Client: The target is a MinD-like ATPase from Micromonosporaceae.

Target sequence: MSRPTPPLAGPTPQRRTAPRARGIATLTPGSGSARITDERAFSTTAGSPSGPPRVVAFVAGNGGVGTTSTATAVALTLATLLPGQVALADTGTATASLAVRLGGSTGVDSMAVASRGNEPVVVAGVTVVDGAPWETPLSRPALARIVADLREEHHYTLLDVGNDASDVGHGALARADRIVVVTTPAPDAVAAAGRTLHRVRALDQDRVRNVVFALVDLPGGGWRHRWGRAQPQIPDVDRSTVIDVPWEPTLSAGVPVDLHRMHRRSRAALLRLAAVGCAD

Starting minibinder: MSYEAQVYNLYMNFLKDILLIMEDGVLSGDKEGSRKAVIKSTDDFIKELNKIYDENKDKLSEEQKKDYKELLESVKMTKEKVDKNHFNQ

A model of the two together, with the target as the first chain:
């Protein structure tokens, strides 16, 4: 599926057409109802930060919805735009290395950072902290110190929280400035996002209004896999806080994320997610 | 636009609508209003899905017809759970 960037043509009756590189109006950063439809505007928003450093939590209601893949891909996208200013941390117990997902060797885990003062590794322009060993789970105060230290040195600190509903997971959400809720395009997975929304409400009701959804099309849907590969870009919906990420092989579990091998529409979706979910 | 593109876009927009209905429901605390809005959005999706299917069915492969039936059944089962109010809480 190698196409030039088509206009975003939508079958949805209330839909405006897709963004085009040519002549599409640039969205104003910070407008709550403005659409971000221009890749250049997204790059400017995410690559020219003007506010304080941002902590962004990536969370889900279920496991297996692509939270790690999404956070990793967004970290790589941001690192392309703002080298040396992106951190990515697994806030939980390691199941797989984030450093490996970035394309490197196994990195330094959060307990090594918190207890022994080890330096996090840098992979592909991203400072990365792997999850704690299962026998020594990270405490909430240790997480707080790691996040604070990363925030001091990076404009973007991305937290891979996943579906962790423990005290540590709550601590990660409490420290985030922005929350990205990740789900797959299945009715049950979408319903599970409701549990995450309730967790956000428990922290601060106003933050529920500022959640960004990433609707990530992972393999295993059968007809969605076949149809998504053939589809043009999904047309704009007047819901700029729900970002579609189409099926992309490099987002599959067990495969290092590689922006260079992604379809252009997938990179555009991730850029949009980075701008809307992290920078705006 | 092809049949598959129409169905895919309709489905993805339906799921986005559900996410936003749930967000509004959590903000307002109106669980019954959210349940009714989900039911209505689901009914609207089914109506439009059936319209697209009927307009194209003479041209569809057996695989495409099977995909339609599976999608429709999945959505109807989800609607039944929401309608009974057993799985929203």
């Amino acid at each position: 599926m190698s196409r030039p960037t088509p206009p975003l043509a939508g079958p949805t009756p209330q839909r405006r057409t897709a963004p085009r590189a040519r002549g599409i109006a640039t969205l104003t950063p910070g407008s709550g109802s403005a659409r971000i439809t221009d890749e250049r505007a997204f790059s400017t928003t995410a690559g020219s930060p003007s506010g304080p450093p941002r902590v962004v939590a990536f969370v889900a209601g279920n496991g297996g919805v692509g939270t790690t893949s999404t956070a990793t891909a967004v970290a790589l996208t941001l690192a392309t735009l703002l080298p040396g200013q992106v951190a990515l941390a697994d806030t939980g117990t390691a199941t797989a290395s984030l450093a490996v997902r970035l394309g490197g060797s196994t990195g330094v885990d959060s307990m090594a950072v918190a207890s022994r003062g080890n330096e996090p590794v840098v992979v592909a322009g991203v400072t990365v902290v792997d999850g704690a060993p299962w026998e020594t789970p990270l405490s909430r105060p240790a997480l707080a110190r790691i996040v604070a230290d990363l925030r001091e040195e990076h404009h973007y600190t991305l937290l891979d929280v996943g579906n962790d509903a423990s005290d540590v997971g709550h601590g990660a959400l409490a420290r985030a400035d922005r929350i990205v809720v990740v789900t797959t395009p299945a009715p049950d997975a979408v319903a599970a996002a409701g549990r995450t929304l309730h967790r956000v409400r428990a922290l601060d009701q106003d933050r529920v209004r500022n959640v960004v959804f990433a609707l990530v099309d992972l393999p295993g849907g059968g007809w969605r896999h076949r149809w998504g590969r053939a589809q043009p870009q999904i047309p704009d919906v007047d819901r700029s806080t729900v970002i579609d990420v189409p099926w992309e092989p490099t987002l599959s579990a067990g495969v290092p994320v590689d922006l260079h091998r992604m379809h252009r529409r997938s990179r555009a979706a991730l850029l949009r997610l980075a701008a809307v979910g992290c920078a705006d | 636009m092809s049949y598959e593109a129409q169905v895919y876009n309709l489905y993805m927009n339906f799921l986005k609508d559900i996410l936003l209905i749930m967000e509004d429901g959590v903000l307002s605390g109106d669980k019954e209003g959210s349940r009714k809005a989900v039911i209505k959005s689901t009914d609207d999706f089914i109506k439009e899905l059936n319209k697209i299917y009927d307009e194209n069915k003479d041209k569809l492969s057996e695989e495409q017809k099977k995909d339609y039936k599976e999608l429709l059944e999945s959505v109807k089962m989800t609607k039944e759970k929401v309608d009974k109010n057993h799985f929203n809480q």

Consultant: All structures and binding outcomes here are computed, not measured.

Client: The first step is E4N, in binder helix 1, where E4 rests on target W227. What happens?

Consultant: It is predicted to destabilize the complex, so the starting design remains the current lead. N4 still meets W227, so the cause may be indirect: binder K16 loses its salt bridge to target D244, among other rearrangements.

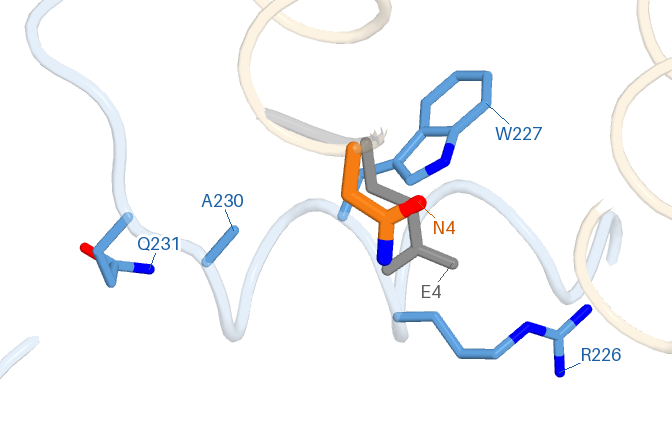
E4N near target R226 and W227, with the old side chain gray, the new one orange and target residues blue. Only one of the repeated predictions is pictured each time, with dashes for its possible hydrogen bonds; the description keeps to bonds found in a majority of the models.

Client: What about E23L? Binder E23 only grazes target L197, V208, F213 and their neighbors.

Consultant: This scores above the current lead and replaces it. L23 nestles against all three, probably suiting that hydrophobic patch better than a carboxylate does.

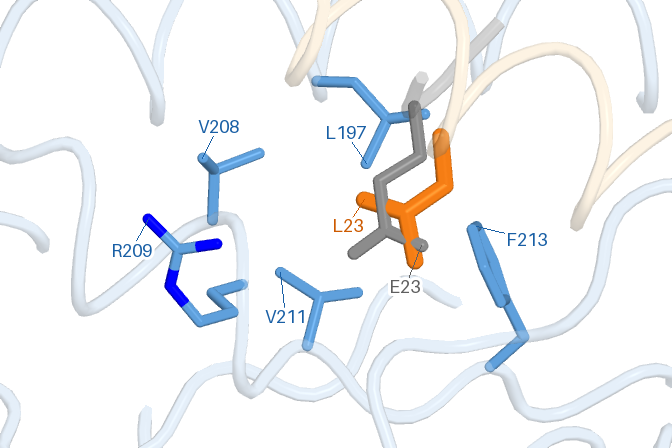
E23L beside target L197, V208 and F213.

Client: Next is E4D/D67E/N85D/H86F. Binder E4 touches target W227. In binder helix 3, D67 contacts target W227 and pairs with R226, while N85 and H86 make no lasting contact.

Consultant: The set is predicted to stabilize the complex, and all four carry forward. In a shifted pose, D4 and E67 form salt bridges to target R226, D85 pairs with R195, and F86 lies against G194 and H198. Charge matching and extra buried surface plausibly help, but no single edit can be credited.

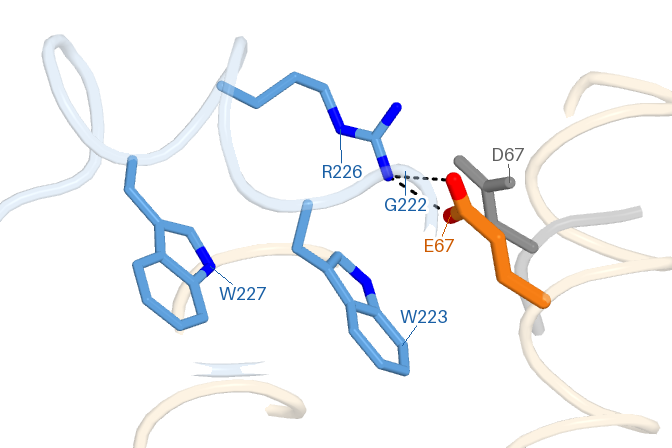
D67E near target W223, R226 and W227.

Client: And V26I, where the binder's valine meets target R201 and V208?

Consultant: It scores level with the current lead and is dropped. Isoleucine also reaches target H198, apparently to little benefit.

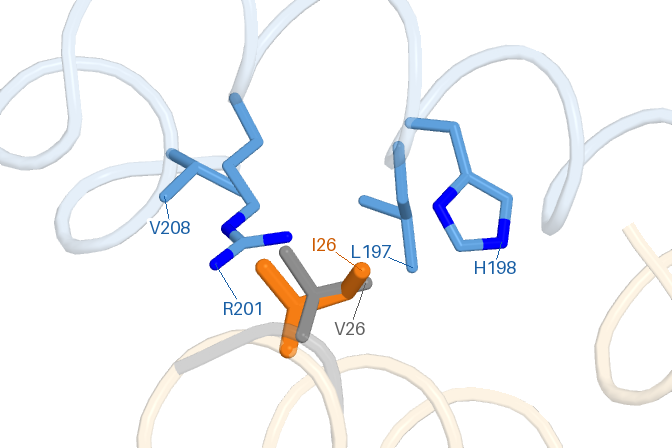
V26I beside target H198, R201 and V208.

Client: How does V7I/K16E fare? Binder V7 skims target W223; K16 touches R239 and V242 and bridges to D244.

Consultant: Far below the current lead, which stays. The binder adopts a different pose, with I7 out of contact and E16 paired with target R272. Repulsion from D244 is a likely cause, though the two edits are not separated.

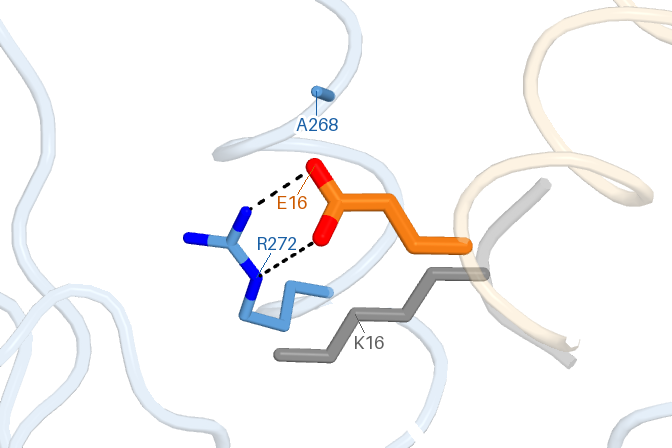
K16E near target A268 and R272, with the old binder laid onto the new pose.

Client: Consider L27N/L71K. Binder L27 leans on target V208 and R209, and L71 on W223.

Consultant: Predicted stability hardly moves, so neither is kept. Both new residues retain those partners, suggesting that these positions tolerate polar side chains.

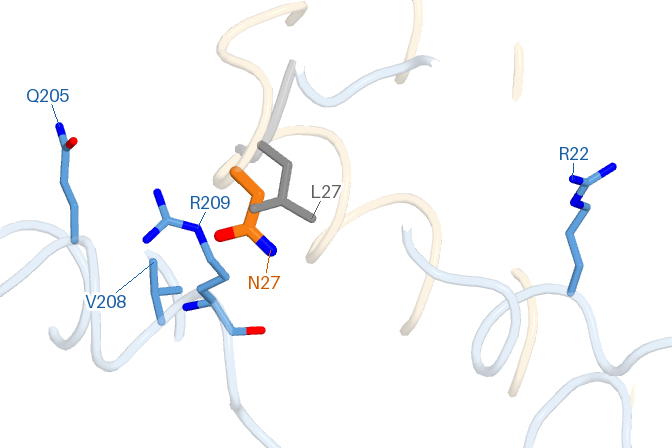
L27N beside target V208 and R209.

Client: What does Y11E do, given that the binder's tyrosine sits against target P185?

Consultant: It scores about the same, and the current lead stands. E11 merely brushes target W223 and R224, so the ring's contact with P185 seems dispensable.

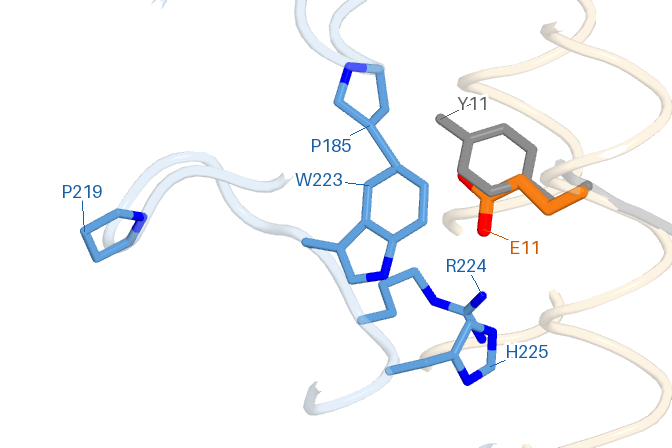
Y11E near target P185, W223 and R224.

Client: Now M12I/K81L. Binder M12 touches target L218 and P219; K81, in helix 3, lies on P187 and bridges to D188.

Consultant: The pair is predicted to stabilize the complex, giving a new current lead. I12 contacts target L218 and D244, L81 covers P187 and D188, and binder K16 gains a hydrogen bond to the target's V242 backbone. Better packing may outweigh the lost salt bridge, though either edit could be responsible.

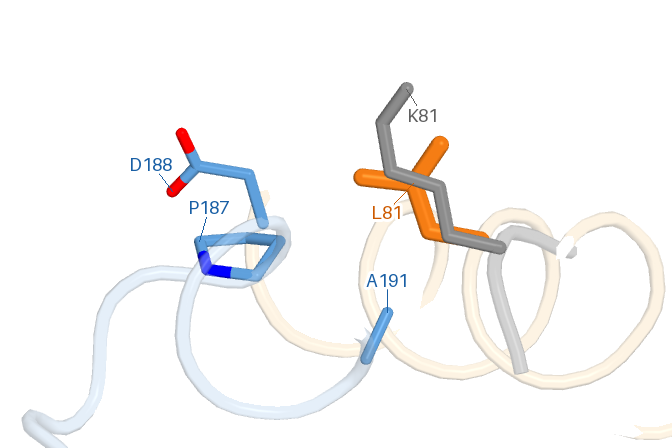
K81L beside target P187 and D188.

Client: Take Y8K/K16S/M22Y/V26S. Binder Y8 touches target A230, K16 engages V242 and D244, M22 meets V190 and G194, and V26 meets R201 and V208.

Consultant: These are predicted to destabilize the complex sharply and are discarded. The pose shifts, K8 loses contact, and both serines scarcely reach the target, although Y22 hydrogen-bonds to the V190 backbone. Losing K16's salt bridge again looks costly, but the blame may be shared.

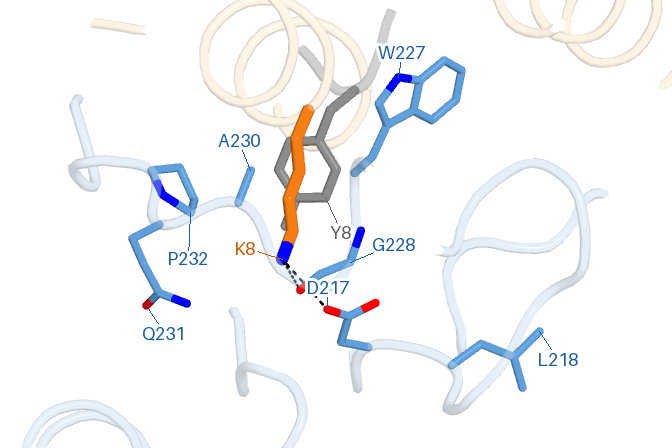
Y8K near target L218, W227 and A230.

Client: What follows from L23K/E67Q? Binder L23 sits on target L197, V208 and F213, and E67 pairs with R226.

Consultant: The result is on a par with the current lead, which is retained. In a shifted pose, K23 keeps V208 and F213 and hydrogen-bonds to the target backbone at R209 and V211; its long carbon stem may stand in for leucine. Q67 touches target W223 and R226, but neither it nor binder D4 forms a salt bridge there.

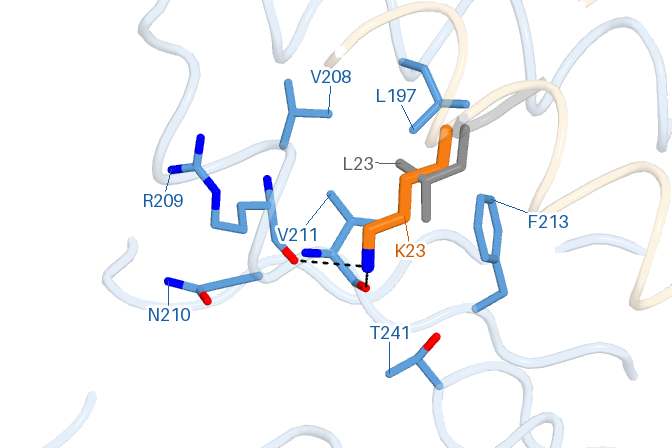
L23K among target V208, R209, V211 and F213.

Client: How about V26I/S28T/E55K/E67D? Binder V26 contacts target R201 and V208, and E67 pairs with R226. S28 and helix 2's E55 have no steady partner.

Consultant: Predicted stability is essentially unchanged, and none carries forward. The pose shifts, I26 again adds target H198, and D67 preserves the salt bridge. T28 and K55 remain off the interface, which probably limits their effect.

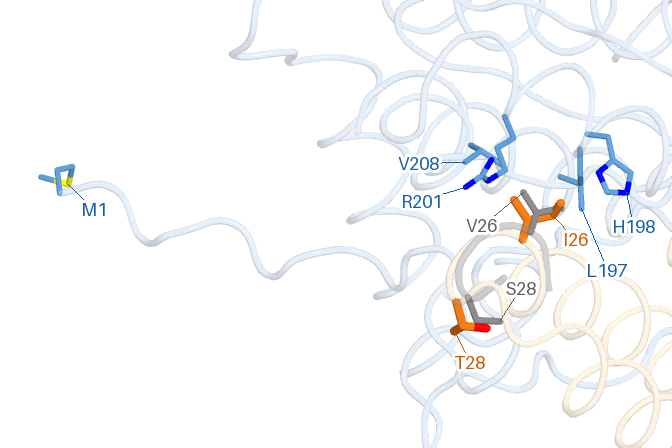
V26I and S28T, with target H198, R201 and V208.

Client: And T78V/F86V? Binder T78 rests on target P187 and V190, and F86 on G194 and H198.

Consultant: This scores below the current lead and is set aside. As the pose shifts, V78 loses V190, and V86 trades packing against H198 for a backbone hydrogen bond. Reduced coverage by binder helix 3 may explain it, though neither edit is isolated.

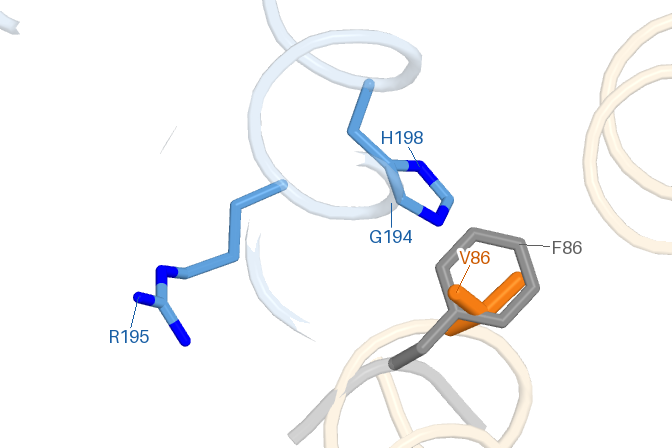
F86V beside target G194, R195 and H198.

Client: Next, L19Q/L27M/S28T/L71V. Binder L19 lies against target T183 and F213, and L27 against V208 and R209; S28 and L71 make no steady contact.

Consultant: A large predicted destabilization leaves the current lead in place. The binder docks differently, with Q19 at target G63, V71 at P219 and W247, and M27 and T28 unengaged. A polar amide replacing L19 on a hydrophobic surface is my main suspect, since the other positions tolerated changes before, but that is an inference.

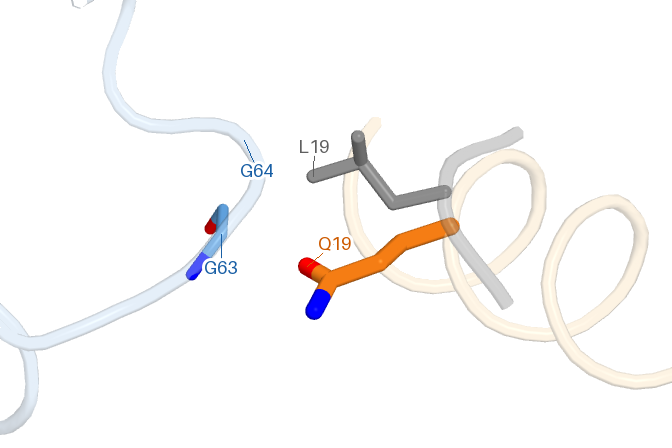
L19Q near target G63 and G64, with the old binder laid onto the new pose.

Client: What about Y8W/D85W? Binder Y8 touches target A230, and D85 pairs with R195.

Consultant: It scores much like the current lead and is not adopted. In a shifted pose, W8 spreads over target L218, P219 and A230 through P232, while W85 covers D188, A191 and R195. Added packing may simply offset the lost salt bridge.

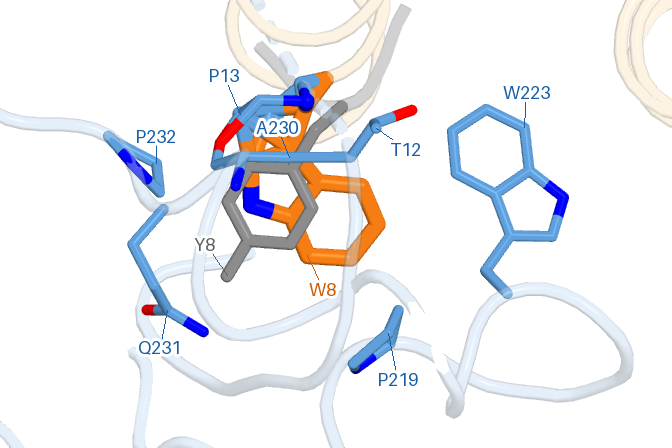
Y8W near target P219, A230, Q231 and P232.

Client: Which design comes out best?

Consultant: The one carrying E4D/M12I/E23L/D67E/K81L/N85D/H86F, which scores far above the start and has a confidently predicted interface.

Final sequence: MSYDAQVYNLYINFLKDILLIMLDGVLSGDKEGSRKAVIKSTDDFIKELNKIYDENKDKLSEEQKKEYKELLESVKMTKELVDKDFFNQ

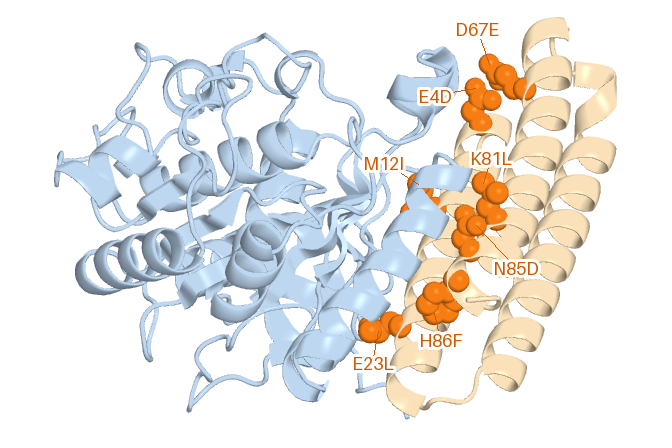
The final complex, with the target pale blue, the binder pale orange and side chains that differ from the start as orange spheres.

Client: So what does this target want?

Consultant: The predictions favor a hydrophobic face on binder helix 1, with L15, L19 and L23 covering target P185, L215, F213, L197 and V208. At binder position 23, leucine beats glutamate, and lysine appears tolerable. On the evidence of combined edits, they also favor K16 opposite target D244, I12 against L218, and helix 3 coverage, with T78 and L81 on P187 and F86 on G194 and H198.

Acids at binder positions 4, 67 and 85 complement target R226 and R195, though those salt bridges seem replaceable. Positions 11, 27 and 71 accept polar residues, and extra bulk at 8 or 26 brings no evident gain. The predictions argue against asparagine at 4 and, less certainly, against replacing K16, making L19 polar or shrinking F86.